# Designing a nanobody against Cytophaga arsenate reductase

How can a binder cover exposed aromatic side chains while also satisfying the charges and backbone groups around them? That is the problem at this site on Cytophaga arsenate reductase, where a helix and a strand lie beside lysine-bearing loops. All structures and binding outcomes here are computed, and none is measured.

Target sequence, possibly a single domain: MPNITLFGIKNCDTMQKAFHWLDSKHIAYTFHDFKKGNLTQEDVSFWLKDLTIEEVINKKGTTWKKLSEDEKNAVSNENAAIELILKNPSLVKRPLVQMGKKHVVGFNPEQWDILFS

Starting nanobody: DVQLVESGGGSVQAGGSLRLSCAASGKTDNINVMGWFRQAPGKEREGVAAGNAVIGSTYYADSVKGRFTVSLDNAENTVYLQMNSLKPEDTALYYCAATEYNTGGYLKPEFYQYWGQGTQVTVSS

Predicted complex (target, then binder):
Amino acid sequence: MPNITLFGIKNCDTMQKAFHWLDSKHIAYTFHDFKKGNLTQEDVSFWLKDLTIEEVINKKGTTWKKLSEDEKNAVSNENAAIELILKNPSLVKRPLVQMGKKHVVGFNPEQWDILFS
Amino acid sequence: DVQLVESGGGSVQAGGSLRLSCAASGKTDNINVMGWFRQAPGKEREGVAAGNAVIGSTYYADSVKGRFTVSLDNAENTVYLQMNSLKPEDTALYYCAATEYNTGGYLKPEFYQYWGQGTQVTVSS
């Protein structure tokens, strides 16, 4: 198995740019599609061993903006953040890229040229 | 685990057409790449055509370009191979293959995890 996994939504413009970039570089990966509803607590817990909650959660999107103030305030607690992400995977910044124990959030071709070369 | 079942093989005269299908079942959630391979007696298995549903692209061996068309129905986990203008050289056992890996080696058998049992295609001159 390749040690690279992309998490996100297939039909997202930024995800498609990332997929084409990886394909053009002949970099093998697997894709975990949030739309298939198979994100687990173990997946998210593993991300948070490397990333902060702030790095994972997209606070600029409509899913975040629809949360209550109590929900928004509770995400400082890791267990609460995990529960919120599992209920609302669209809160996750995408792509979220897992490379073994290390993670990268967002598609940036200049950064990716350094990280994957 | 993933199971692949091919159908549509048979005998046809040169210049004819056949349509192969392959349905994937089981744990298919992460299957986005499917393809067709073939093996003639005494020859190594070779890639024929493949599709990558993640980026919507298709790949063909030079020997079949313009004659064969691969298509994926990702919702049905099914891959098809439309084979037109068939030649005796196309005679082979055709295998369906699938993988969770998205890579630039779509016609290389070593990148595929799951394989069907094959369906025979025979093209008589």
């Amino acid at each position: 198995m390749p040690n690279i996994t992309l998490f996100g939504i297939k039909n997202c413009d930024t995800m498609q740019k990332a997929f084409h970039w990886l394909d053009s570089k002949h970099i093998a990966y697997t894709f975990h599609d949030f739309k298939k509803g198979n994100l687990t607590q173990e997946d998210v817990s593993f991300w948070l061993k490397d990333l902060t909650i702030e790095e994972v959660i997209n606070k600029k999107g409509t899913t975040w903006k629809k949360l209550s103030e109590d929900e928004k305030n509770a995400v400082s607690n890791e267990n609460a953040a995990i529960e919120l992400i599992l209920k609302n995977p669209s809160l996750v910044k995408r792509p979220l890229v897992q490379m073994g124990k290390k993670h990268v959030v967002g598609f940036n071709p200049e950064q990716w040229d350094i990280l994957f070369s | 685990d993933v199971q692949l079942v091919e159908s549509g093989g048979g005998s046809v005269q040169a210049g004819g057409s056949l349509r192969l299908s392959c349905a994937a079942s089981g744990k298919t959630d992460n299957i986005n790449v499917m393809g067709w391979f073939r093996q003639a007696p005494g020859k190594e298995r070779e890639g024929v055509a493949a599709g990558n549903a993640v980026i919507g692209s298709t790949y063909y061996a030079d020997s079949v370009k313009g004659r064969f068309t691969v298509s994926l129905d990702n919702a049905e986990n099914t891959v098809y191979l439309q084979m037109n203008s068939l030649k005796p050289e196309d005679t082979a056992l055709y295998y369906c293959a699938a993988t969770e890996y998205n890579t630039g080696g779509y016609l290389k058998p070593e990148f595929y995890q799951y394989w069907g049992q094959g369906t025979q295609v025979t093209v008589s001159s």

Numbering is sequential along each chain, with no antibody scheme. At the start, binder CDR2 residues V54 and I55 rest on target helix residue F19. In CDR3, binder N102 pairs its backbone with target strand residue Y29, while in CDR1 the backbone of binder D29 hydrogen-bonds to target K36. Every substitution is made in the binder and compared with the current lead, the best design so far.

## Trial 1: N to D at position 30, G to D at 56, T to Q at 103

I'm tempted to drop this trio. Would that mean missing a better binder?

Result: Yes, it is predicted to bind better and becomes the current lead. Binder D30 hydrogen-bonds to target H32, which N30 only grazed. D56 forms a salt bridge with target K10, where glycine offered nothing, and Q103 covers target A28 as threonine did. The new polar pairs plausibly outweigh hydrogen bonds lost elsewhere, though no substitution can take sole credit.

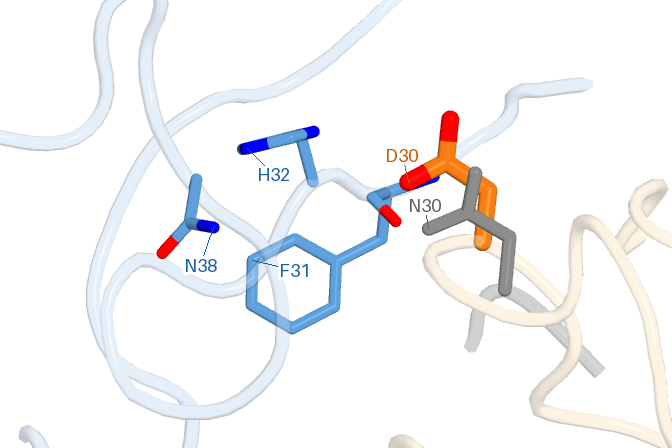
N to D at position 30 near target F31, H32 and N38, with the old side chain gray, the new one orange and target residues blue. Each close-up shows one of several predicted models, with close polar atoms joined by dashes; the text follows the consensus of the predictions, so the two can differ.

## Trial 2: N to G at position 32, Y to A at 101, Y to K at 106

Can you tell me whether these substitutions damage the interface?

Result: Yes, predicted binding suffers badly, and no reliable pose emerges. Binder Y101 lay against target T30, while N32 and Y106 made only glancing contact. Losing the ring at 101 is a plausible cause, but it is not isolated.

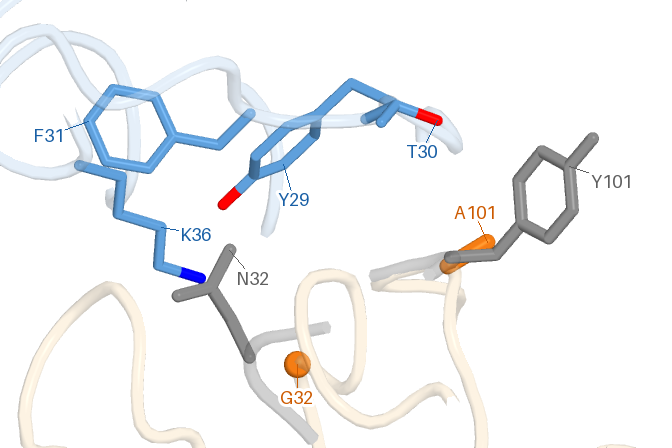
Y to A at position 101 and N to G at 32, with target Y29, T30, F31 and K36.

## Trial 3: N to V at position 102

Suppose someone swaps in this valine. Is that an upgrade?

Result: Yes, a predicted upgrade, and the new lead. Like asparagine, binder V102 pairs its backbone with target Y29 and packs against it. Valine favors strand geometry and is nonpolar, which probably suits both roles.

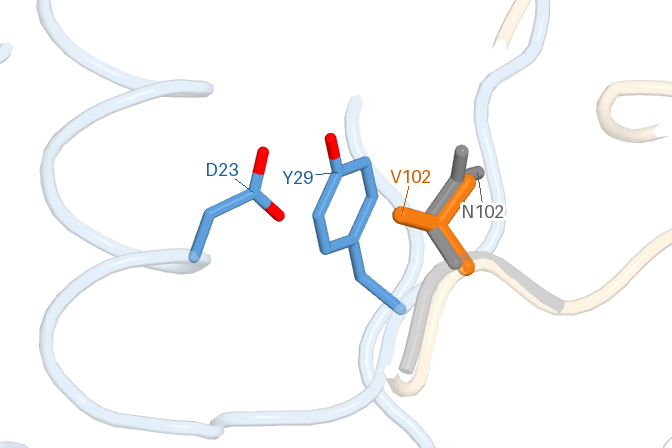
N to V at position 102, with target D23 and Y29.

## Trial 4: D to N at position 30, Y to W at 101, Q to G at 103

Would discarding this set mean missing a better binder?

Result: No, drop it; predicted binding declines steeply. Binder N30 loses the aspartate's hydrogen bonds to target H32 and N38. W101 lies on target M1 and P2 instead of T30, and G103 hardly reaches target A28. Any of these could contribute.

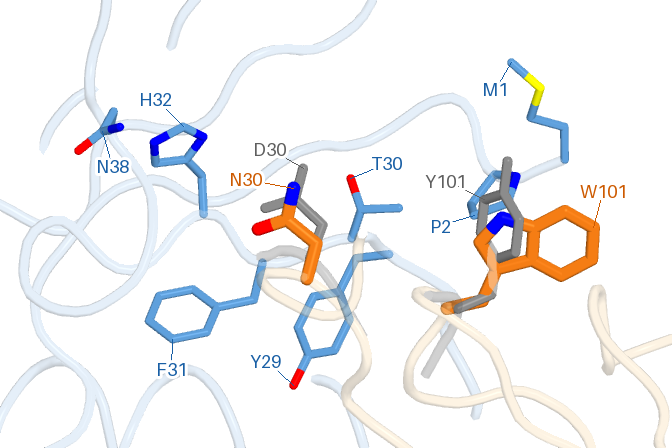
Y to W at position 101 and D to N at 30, with target M1, P2, Y29, T30, F31, H32 and N38.

## Trial 5: Y to W at position 101

Does tryptophan alone damage the interface?

Result: Yes, modelled binding suffers severely, with no dependable pose. The larger ring may not fit where binder Y101 meets target T30, at least with the loops as they stand.

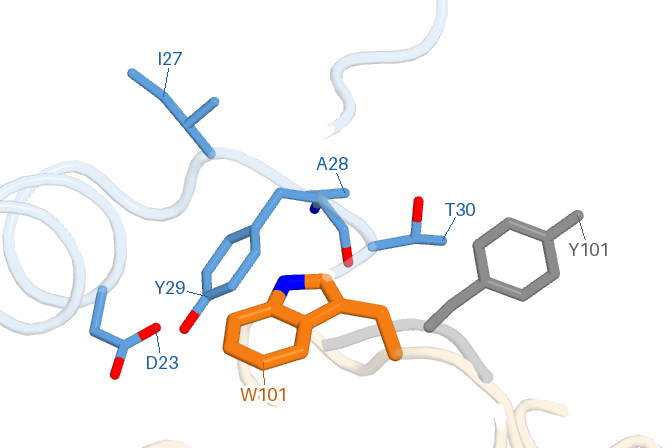
Y to W at position 101, laid onto the earlier design's pose, with target D23, I27, A28, Y29 and T30.

## Trial 6: Q to V at position 103

Would valine here be an upgrade?

Result: No, a large predicted downgrade, leaving the pose uncertain. Binder Q103 packed on target A28, but so did the starting threonine, which has valine's shape. The contacts do not explain the loss.

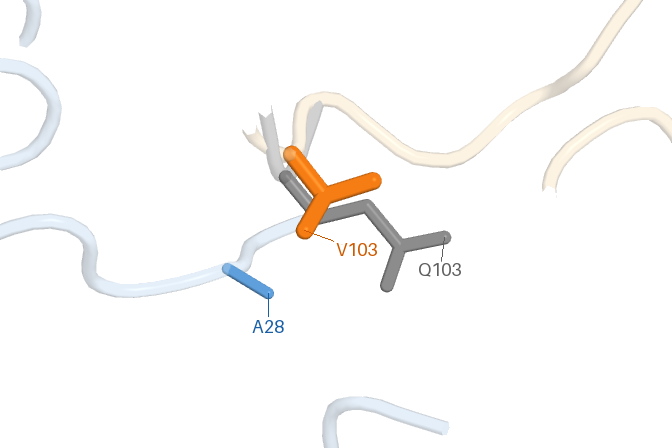
Q to V at position 103, with target A28.

## Trial 7: I to K at position 31, V to Q at 54, E to Q at 100

If I set these aside, do I miss a better binder?

Result: No, predicted binding falls sharply, and the model cannot place the binder with confidence. Binder I31 and E100 were marginal contacts, but V54 nestled against target F19, Y29 and F31. Polar glutamine probably suits that aromatic cluster poorly, and K31 may also repel target K36.

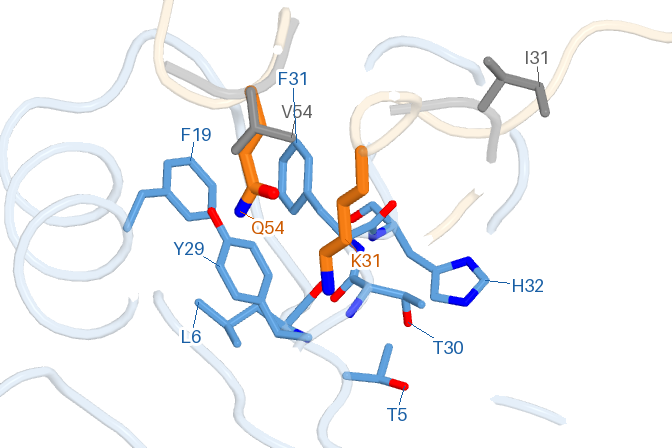
V to Q at position 54 and I to K at 31, laid onto the earlier design's pose, with target T5, L6, F19, Y29, T30, F31 and H32.

## Trial 8: I to V at position 31, V to L at 54, I to S at 55

Can you say whether this combination harms the interface?

Result: Yes, binding is expected to suffer greatly. Binder L54 keeps the aromatic contacts, and S55 adds hydrogen bonds to target H20 and D23. However, V31 makes no lasting contact, and D30 loses its bonds to target H32 and N38. The new bonds may not repay those losses and the smaller nonpolar surface at 55.

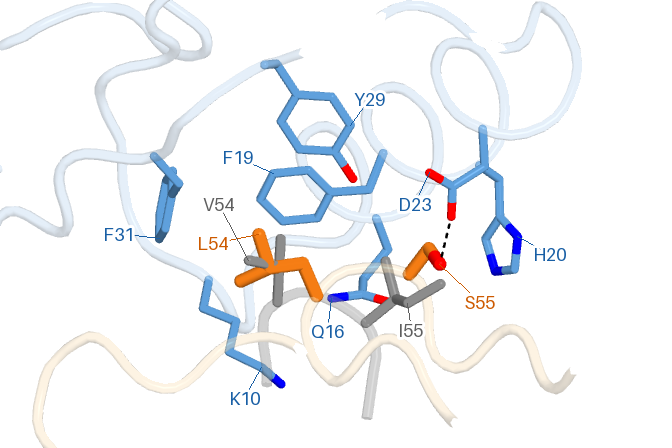
V to L at position 54 and I to S at 55, with target K10, Q16, F19, H20, D23, Y29 and F31.

## Trial 9: Y to G at position 101

Suppose glycine goes in. Is binding improved?

Result: No, it is a major predicted downgrade, with no trustworthy pose. Glycine removes the binder's ring from target T30 and may loosen CDR3, suggesting that this position needs a substantial side chain.

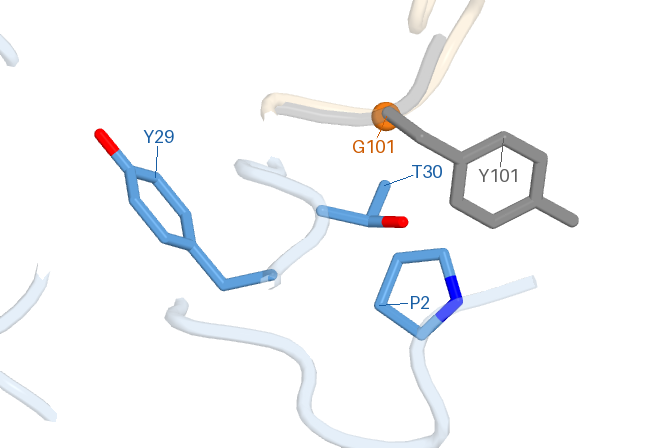
Y to G at position 101, with target P2, Y29 and T30.

## Trial 10: D to E at position 29, D to W at 56, Y to K at 106

I'm inclined to skip this variant. Would I miss a better binder?

Result: No, computed binding is far weaker and the pose unresolved. Binder D29 touched target K36 and N38, while Y106 had no stable contact. Tryptophan cannot replace the salt bridge from D56 to target K10, one possible cause.

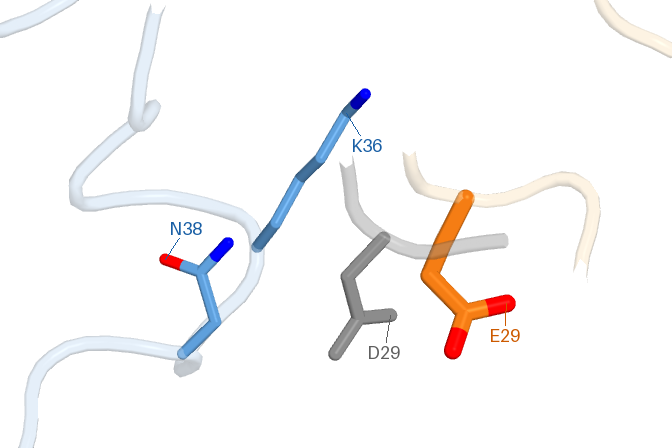
D to E at position 29, with target K36 and N38.

## Trial 11: D to P at position 29, I to L at 55, Y to W at 101

Do these substitutions damage the interface?

Result: No, they benefit predicted binding and give the new lead. Binder P29 gives up contact with target K36, which instead hydrogen-bonds to the I31 backbone and framework N77. L55 stays on target F19, trading H20 for D23, while the V54 backbone loses its bond to target Q16. W101 moves from target T30 to M1 and P2. Since tryptophan alone fared badly, its effect apparently depends on the accompanying substitutions.

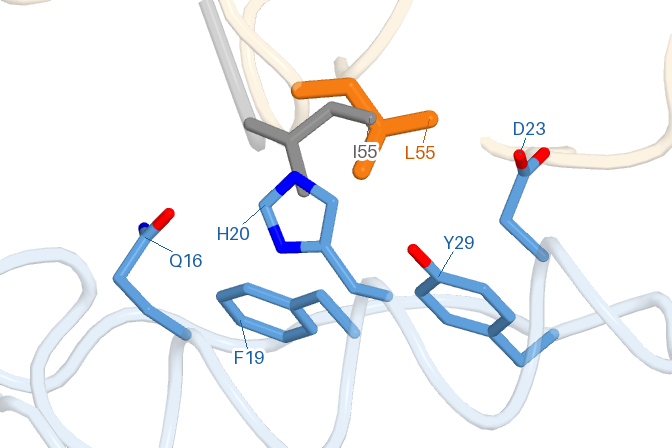
I to L at position 55, with target Q16, F19, H20, D23 and Y29.

## Trial 12: V to G at position 54, L to V at 55, E to D at 100

Would these shorter side chains be an upgrade?

Result: No, a steep predicted downgrade, without a credible pose. Binder E100 only brushed the target strand, whereas V54 and L55 both covered target F19. Trimming them probably strips away important hydrophobic packing.

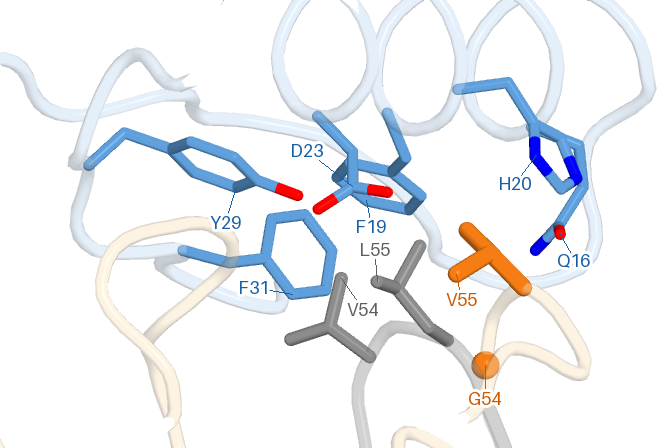
V to G at position 54 and L to V at 55, with target Q16, F19, H20, D23, Y29 and F31.

## Trial 13: K to H at position 27, V to I at 54, V to I at 102

Would leaving these out cost me a better binder?

Result: No, predicted binding declines. Binder position 27 has no persistent contact either way, and I102 preserves valine's interactions. I54 keeps target F19 and F31 but loses Y29, hinting that the extra carbon spoils the fit.

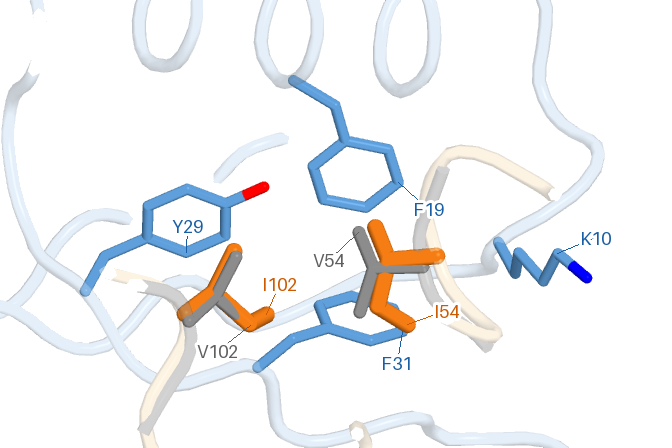
V to I at positions 54 and 102, with target K10, F19, Y29 and F31.

## Trial 14: N to Q at position 32, W to Q at 101, Q to S at 103

Can you tell whether this set hurts the interface?

Result: Yes, modelled binding suffers heavily. Binder Q32 still touches target F31 but lacks asparagine's hydrogen bond to its backbone, perhaps because it is too long. Q101 leaves target M1 and P2 for A28, where S103 also packs. The lost bond and lost ring are both suspects.

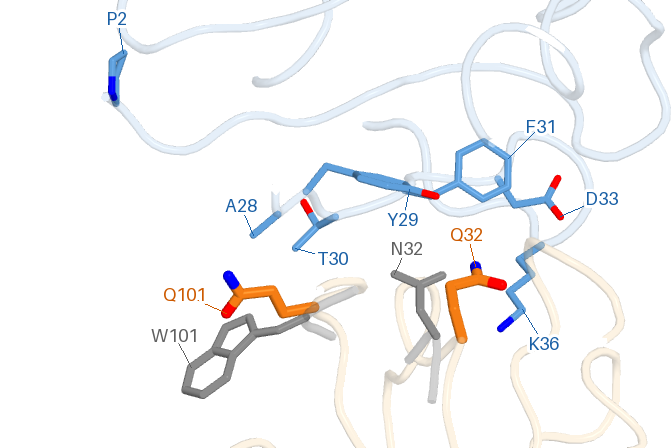
W to Q at position 101 and N to Q at 32, with target P2, A28, Y29, T30, F31, D33 and K36.

## Trial 15: E to P at position 100

Suppose someone swaps in proline. Is that an upgrade?

Result: Yes, a predicted upgrade, and it becomes the lead. Binder P100 packs on target T30, which glutamate only skimmed. W101 shifts from target M1 and P2 onto N3, A28 and Y29. Proline's rigid backbone may hold CDR3 so that the tryptophan lies along the strand.

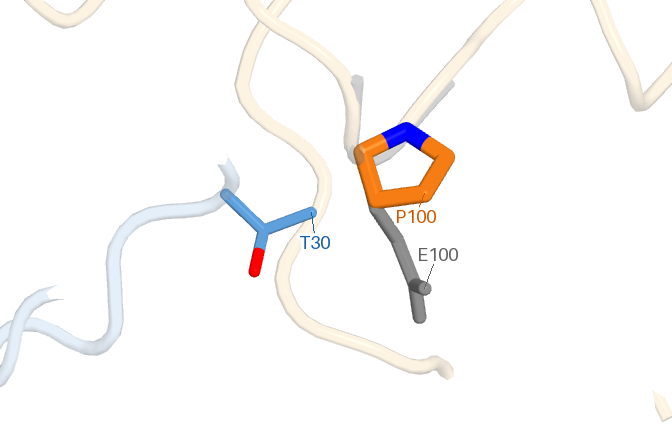
E to P at position 100, with target T30.

## Trial 16: I to F at position 31, L to Q at 55, D to T at 56

I'm tempted to drop this variant. Would I miss a better binder?

Result: No, drop it; predicted binding is much weaker. Binder F31 loses the backbone bond to target K36, Q55 keeps target F19 but loses D23, and T56 forfeits the salt bridge to target K10. Binder D30 leaves target H32 for a salt bridge with K36, which apparently does not compensate.

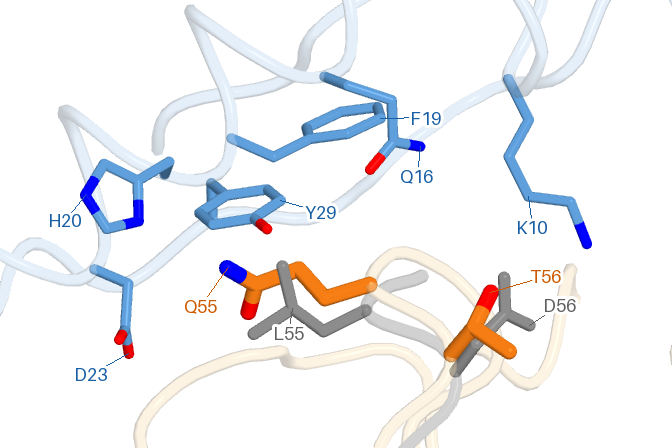
L to Q at position 55 and D to T at 56, with target K10, Q16, F19, H20, D23 and Y29.

## The final design and the target's preferences

The best design comes from trial 15 and also carries the substitutions of trials 1, 3 and 11. It is predicted to bind far better than the start, with a confidently modelled interface.

Final sequence: DVQLVESGGGSVQAGGSLRLSCAASGKTPDINVMGWFRQAPGKEREGVAAGNAVLDSTYYADSVKGRFTVSLDNAENTVYLQMNSLKPEDTALYYCAATPWVQGGYLKPEFYQYWGQGTQVTVSS

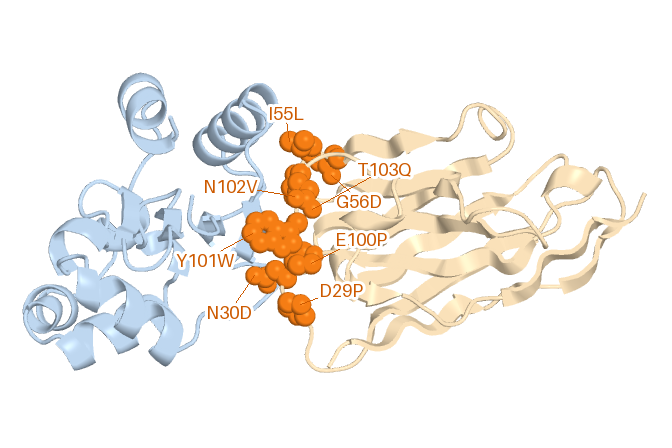
The final complex, with the target pale blue, the binder pale orange and side chains that differ from the start as orange spheres.

The predictions favor a nonpolar center. Binder V54 fits among target F19, Y29 and F31, with L55 beside it on the helix. Along the target strand, they favor rigid P100, a large aromatic at 101, valine at 102 with its backbone paired to target Y29, and glutamine at 103 over target A28.

At the rim, they favor polar partners: binder D56 for target K10, D30 for target H32, and N32 for the backbone of target F31. Target K36 is held by the binder's I31 backbone and framework N74 and N77.

The predictions argue against glycine at 101, valine at 103, and tryptophan at 101 without supporting changes. Less firmly, since these were tested only in combinations, they discourage replacing V54, putting small or polar residues at 55, and removing the aspartates at 30 and 56.